MqsR is a motility quorum-sensing regulator, and the version studied here came from Myxococcota. The site approached by the binder, a nanobody, comprised a helical stretch, the glycine-containing loop after it, the start of another helix and a neighbouring strand bearing a tryptophan.

Target sequence, possibly a single domain: MEKRTPTYDLEGFRQEFCSAKALRMTRTAQDTGLQLGLTLQDVVQVVQSMKRAHFSKSMTSHANHRIWQDVYHVPWGSVLLYVKLTVDDRGRLILSMKEK

Starting nanobody: QVQLVETGGGLVQTGGSLRLSCKASGRGLRYVAGGWFRQAPGKERDFVAKINMKTAYTTYADSVKGRFTISRDNASNMVYLLMNNLKPEDTAVYYCAAEYYDLDVVYSLESKRYWGQGTQVTVSS

Residues were numbered sequentially along each chain, without an antibody numbering scheme. All structures and binding outcomes were computed predictions, not measurements. Every mutation was made in the nanobody and judged against the baseline, the best design up to that point.

## Variant 1: Y57->F/Y101->S

In CDR2, Y57 lay against target W76 and G77. In CDR3, Y101 hydrogen-bonded to the backbone of target G33 and L38 and contacted L34, G37 and L38. Predicted binding showed a loss relative to the baseline. No reliable pose emerged. Serine was probably too short to replace Y101, although Y57 also lost its hydroxyl.

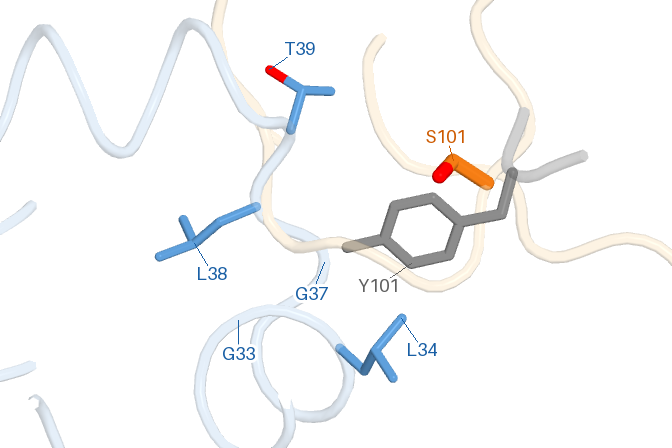
Y101->S overlaid on the earlier pose near target G33, L34 and G37 to T39, with the old side chain gray, the new one orange and target residues blue. Each close-up shows one of several predicted models, with close polar atoms joined by dashes; the text counts only contacts that most of the models share.

## Variant 2: Y107->R/L109->Y

Both positions lay in CDR3, Y107 against target R27 and L109 against G33, L34, T39 and L40. Predicted affinity fell. The binder could not be placed with confidence. Tyrosine may have crowded the leucine's space, but the mutations were not separated.

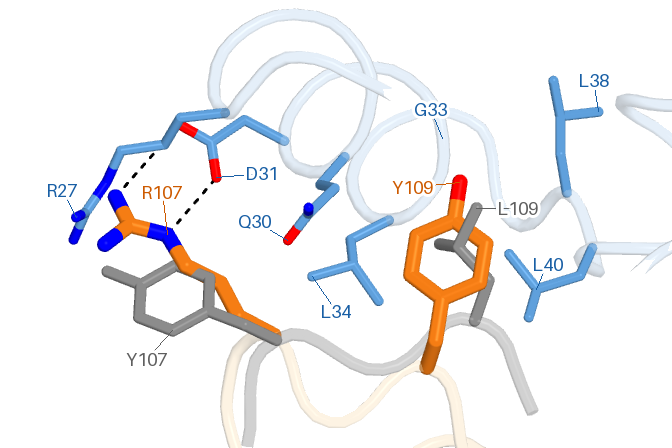
Y107->R/L109->Y near target R27, D31, L34 and L40.

## Variant 3: L109->N

This mutation changed only the leucine touching target G33, L34, T39 and L40. It yielded a binder predicted to grip less firmly, with no dependable pose. Asparagine is close to leucine in size, so its polarity was the likely problem on this largely nonpolar patch.

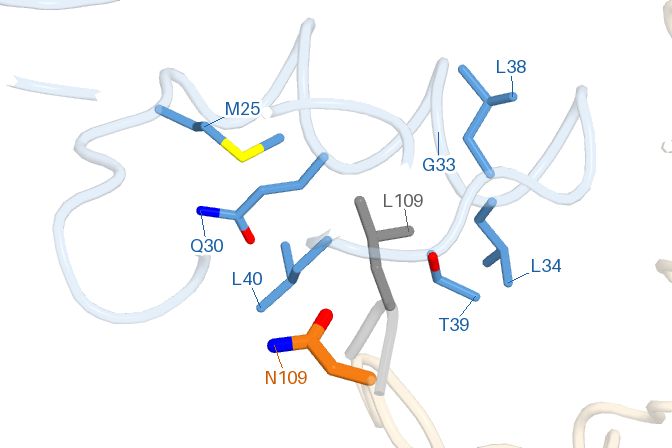
L109->N near target M25, L34, T39 and L40.

## Variant 4: K54->R/Y107->R

K54 in CDR2 rested on target L36, and Y107 on target R27. Predicted binding was enhanced, and the variant became the baseline. R54 kept the L36 contact, while R107 touched target L34 and formed a salt bridge with D31. That bridge plausibly outweighed repulsion from nearby target R27, though neither mutation was tested alone.

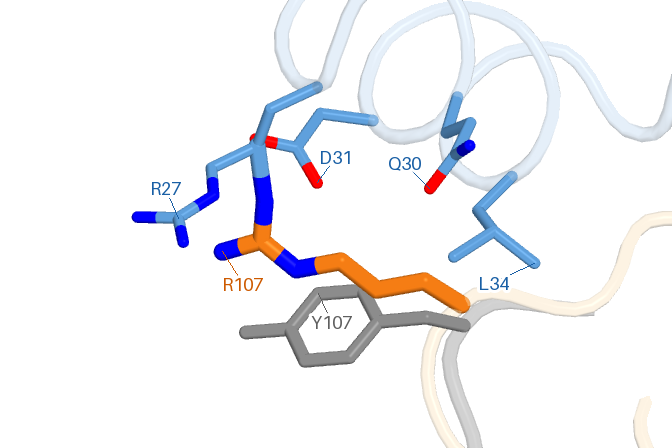
Y107->R near target R27, Q30, D31 and L34.

## Variant 5: R107->Y/L109->I

R107 paired with target D31, while L109 now also reached target M25 and made a backbone hydrogen bond with L40. The predicted result was a large loss, without a trustworthy pose. Removing the salt bridge may have contributed, as may isoleucine's branching close to the backbone.

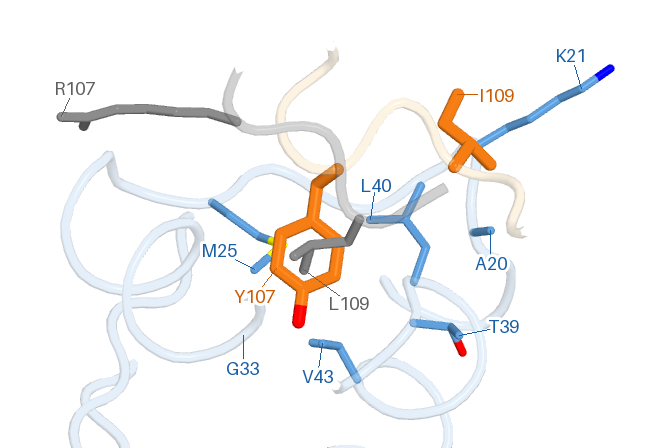
R107->Y/L109->I overlaid on the earlier pose near target M25, G33, T39 and L40.

## Variant 6: R30->Y/Y101->L

R30 in CDR1 hydrogen-bonded to the backbone of target L34 and Q35, and Y101 to that of G33 and L38. Predicted affinity fell sharply, and the pose was uncertain. Leucine's side chain cannot hydrogen-bond, and tyrosine was unlikely to reproduce arginine's bonds, so two anchors may have gone together.

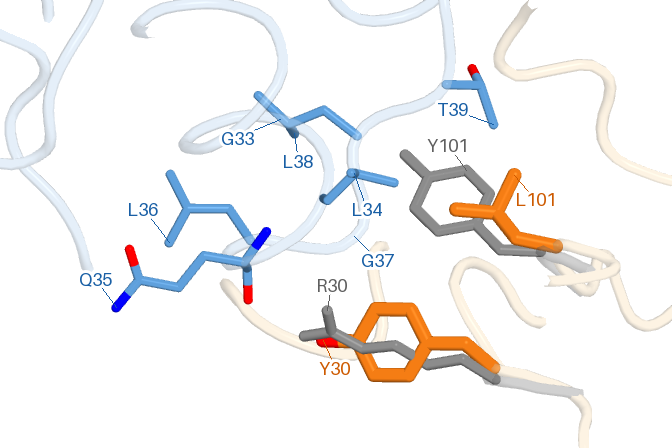
R30->Y/Y101->L overlaid on the earlier pose near target G33 to T39.

## Variant 7: V32->N/E99->S

V32 in CDR1 sat against target G37, while E99 in CDR3 only grazed target T39. The pair gave a binder predicted to grip far less firmly, with no convincing placement. A polar amide may have suited the close approach to G37 poorly, but E99 could also have supported its own loop.

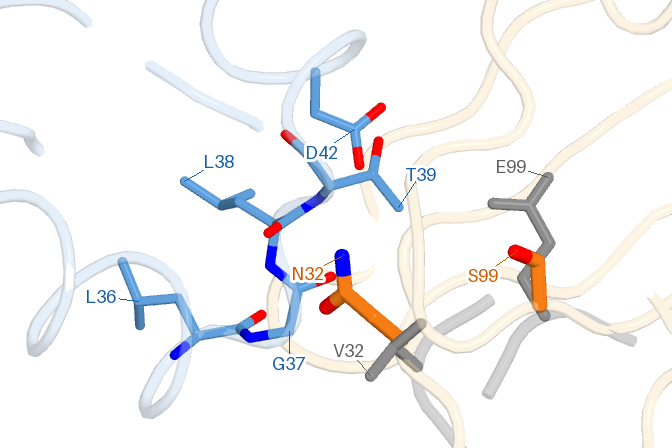
V32->N/E99->S overlaid on the earlier pose near target G37, T39 and D42.

## Variant 8: R54->Y/T55->Y

Both residues touched target L36. T55 also contacted target W76 and V79 and hydrogen-bonded to S78 through its backbone. Predicted binding was greatly diminished, and no reliable complex was obtained. Two adjacent rings may have been too bulky for this CDR2 turn.

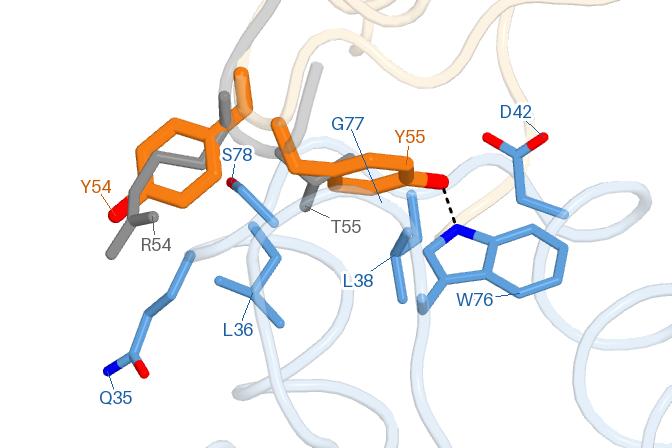
R54->Y/T55->Y near target L36, W76, G77 and S78.

## Variant 9: R30->N/T55->I/V106->M

R30 bonded to the target backbone at L34 and Q35, T55 bonded to target S78, and V106 in CDR3 had no stable partner. The predicted result was a gain, and all three mutations were carried forward. N30 and M106 made no lasting contacts, and I55 only brushed target L36, W76, S78 and V79. R54, however, gained a hydrogen bond to the target L34 backbone and contact with G37. It may have partly replaced R30, but the contacts did not fully explain the gain.

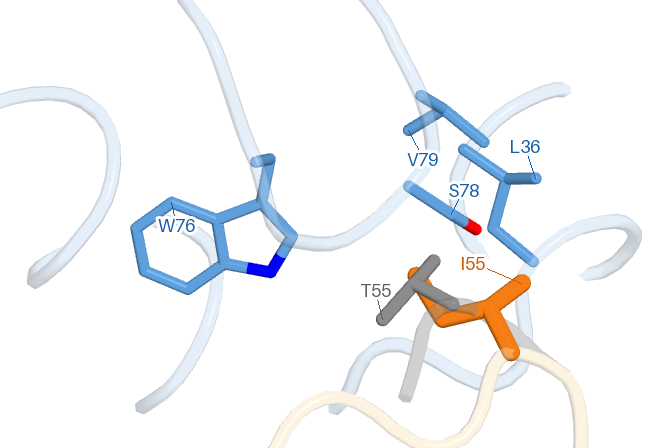
T55->I near target L36, W76, S78 and V79.

## Variant 10: Y57->M

Y57 still lay against target W76 and G77. With methionine, predicted affinity rose, giving a new baseline. The partners were unchanged, so the reason was unclear. A flexible, sulfur-containing chain may have fitted the tryptophan ring better.

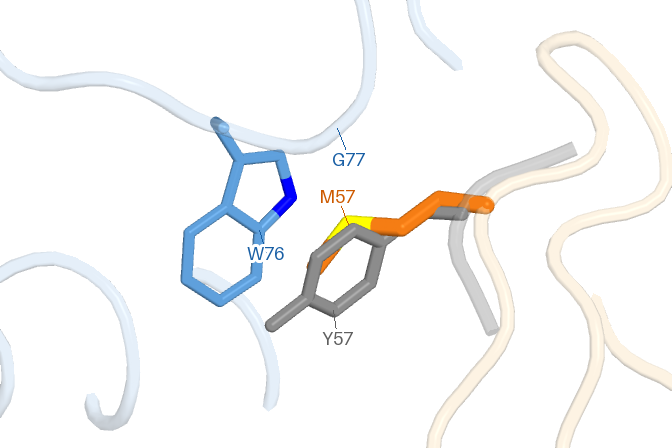
Y57->M beside target W76 and G77.

## Variant 11: L109->K

L109 nestled among target M25, G33, L34, T39 and L40. Lysine yielded a binder expected to grip far less firmly, and its position was unresolved. Burying a charge here was probably costly, consistent with the earlier asparagine result.

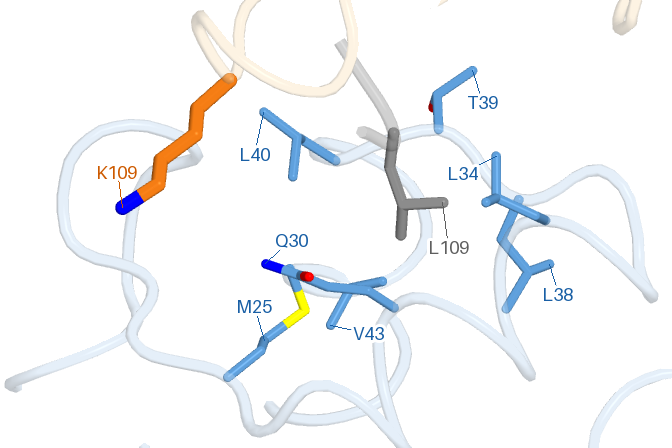
L109->K overlaid on the earlier pose near target M25, L34, T39 and L40.

## Variant 12: R54->F

R54 hydrogen-bonded to the target L34 backbone and lay along L36 and G37. Predicted binding was essentially unaffected, and the baseline kept arginine. F54 lost the bond but contacted target Q35, L36 and G37, so added surface contact apparently compensated. Its tolerance of a ring also cast suspicion on Y55 in variant 8.

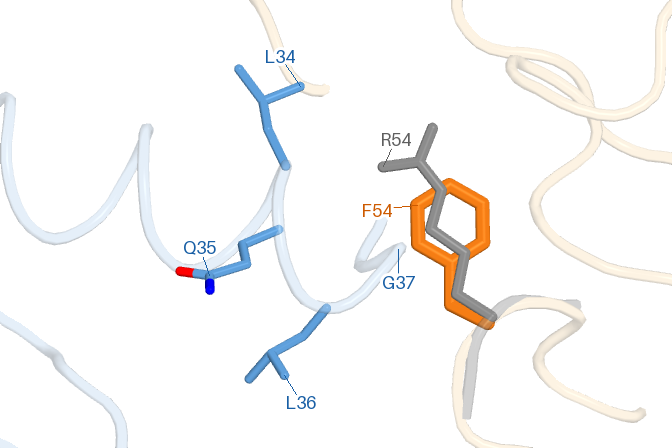
R54->F near target L34, Q35, L36 and G37.

## Variant 13: Y101->G

Y101 covered target L34, G37 and L38 and bonded to the G33 and L38 backbone. The predicted result was a large loss, with no credible pose. This single mutation suggested that the tyrosine was a main anchor, although glycine may also have loosened CDR3.

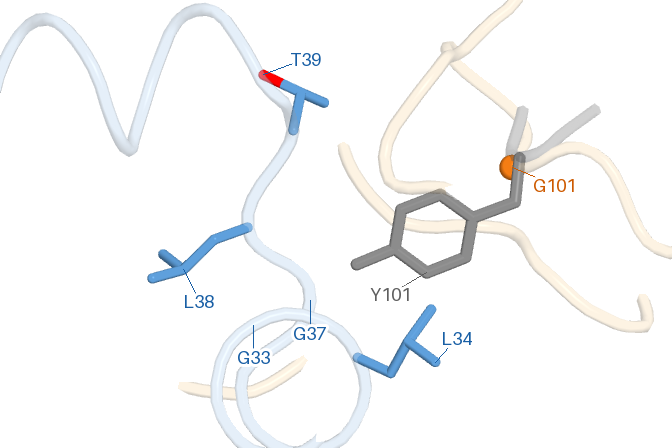
Y101->G near target G33, L34, G37 and L38.

## Variant 14: V32->Y

V32 touched only target G37. Predicted affinity fell steeply. Y32 reached target G37 and T39, and Y101 gained a bond to the G37 backbone, but the binder's L109 lost target M25 and its E110 lost target L40. The larger ring probably displaced CDR3.

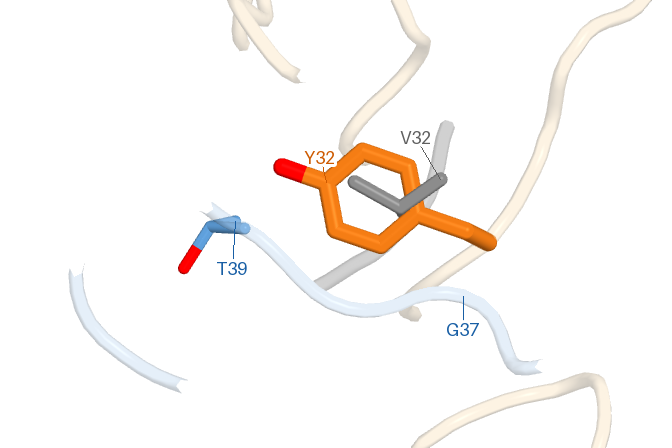
V32->Y beside target G37 and T39.

## Variant 15: M57->L/Y101->V

M57 rested on target W76 and G77, and Y101 on the G33 to L38 segment. The mutations gave a binder predicted to grip much less firmly. L57 kept both partners, whereas V101 lost the hydrogen bonds and merely skimmed target L34 and T39. Binder S111 gained target T39, and I55 lost target L36. Removing the tyrosine was the likelier cause.

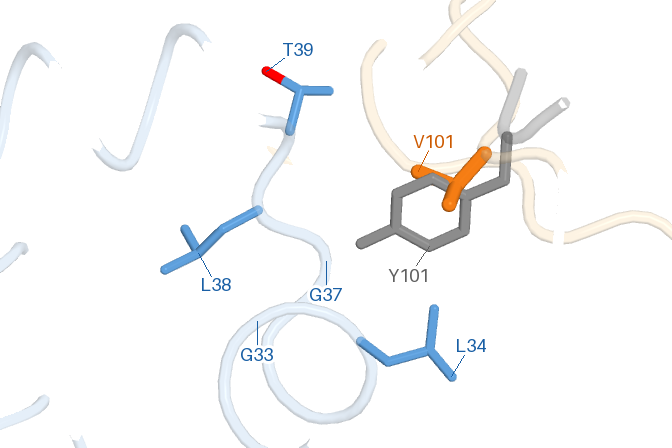
Y101->V near target G33, L34, L38 and T39.

## Variant 16: E99->D/Y101->V/M106->E

E99 grazed target T39, Y101 bonded to the G33 and L38 backbone, and M106 had no regular partner. Predicted binding was strongly diminished. Neither new acid held a contact and V101 only brushed target L34, although binder S111 again reached target T39. The missing tyrosine was the common factor with variant 15 and the probable explanation.

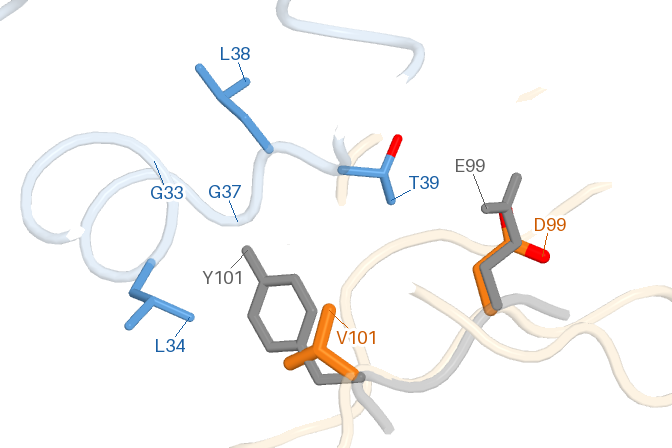
E99->D/Y101->V near target L34, G37, L38 and T39.

## Variant 17: N52->R/R54->L

N52 in CDR2 hydrogen-bonded to the backbone of target L36 and G37, and R54 to that of L34. The predicted result was a large loss. R52 formed a salt bridge with target D42 and L54 still touched L36 and G37, but those backbone bonds vanished, as did binder I55's contact with L36. The bridge may have added little because binder K50 had paired with D42 from the start.

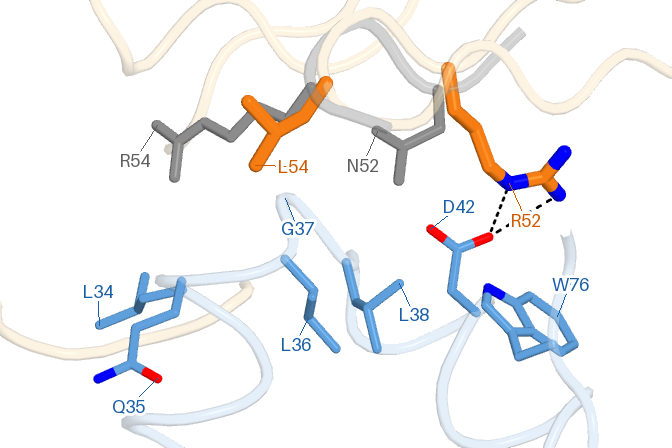
N52->R/R54->L near target L34, L36, G37 and D42.

## Variant 18: N52->W/L103->E

N52 bonded to the target L36 and G37 backbone, while L103 in CDR3 had no persistent contact. Predicted affinity rose, and both mutations were kept. W52 gave up the backbone bonds, but hydrogen-bonded to target D42 and lay against D42 and W76. Binder M106 and S111 gained target L34 and T39 respectively, while I55 lost L36. E103 stayed clear of the target, making tryptophan's combination of ring surface and hydrogen-bond donor the likelier, though unisolated, cause.

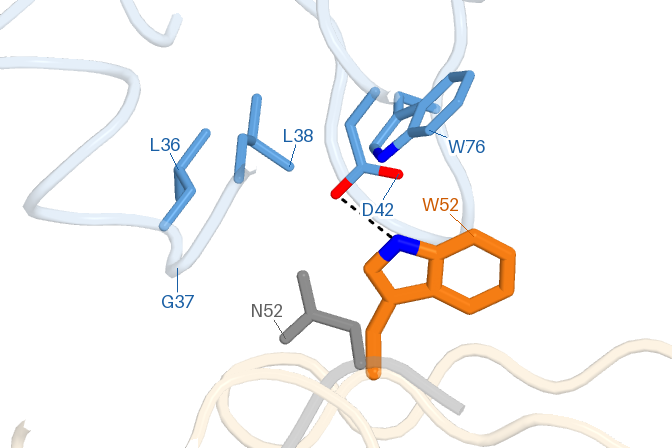
N52->W near target L36, G37, D42 and W76.

## The best design

Variant 18 was the best overall, with a confidently modelled interface and far stronger predicted binding than the start. It carried R30->N/N52->W/K54->R/T55->I/Y57->M/L103->E/V106->M/Y107->R.

Final nanobody: QVQLVETGGGLVQTGGSLRLSCKASGRGLNYVAGGWFRQAPGKERDFVAKIWMRIAMTTYADSVKGRFTISRDNASNMVYLLMNNLKPEDTAVYYCAAEYYDEDVMRSLESKRYWGQGTQVTVSS

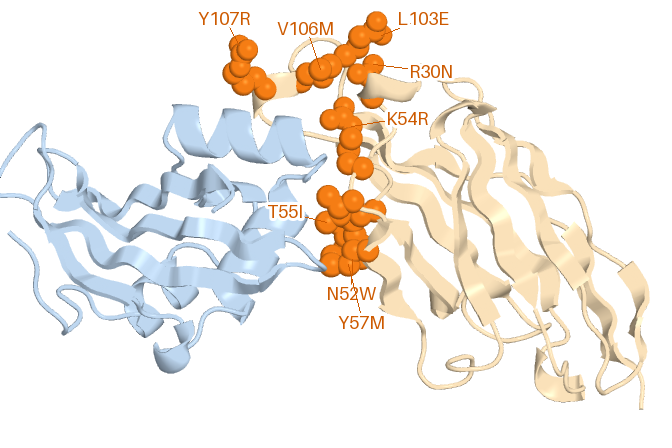
The final complex, with the target pale blue, the binder pale orange and side chains that differ from the start as orange spheres.

The predictions favored a binder that held the target's G33 to L40 segment with three original residues: Y101 for backbone hydrogen bonds and ring contact, L109 for the nonpolar patch, and compact V32 against target G37. Around that core, they favored K50 and W52 at target D42, M57 against target W76, and R107 opposite target D31, although the gains with W52 and R107 came alongside other mutations. Binder position 54 accepted either arginine or phenylalanine over target L36 and G37.

The changes to avoid, by these predictions, were smaller side chains at binder position 101, polar or charged ones at 109, a large ring at 32 and paired tyrosines at 54 and 55. Added contacts or a new salt bridge did not assure a predicted gain when existing interactions were lost.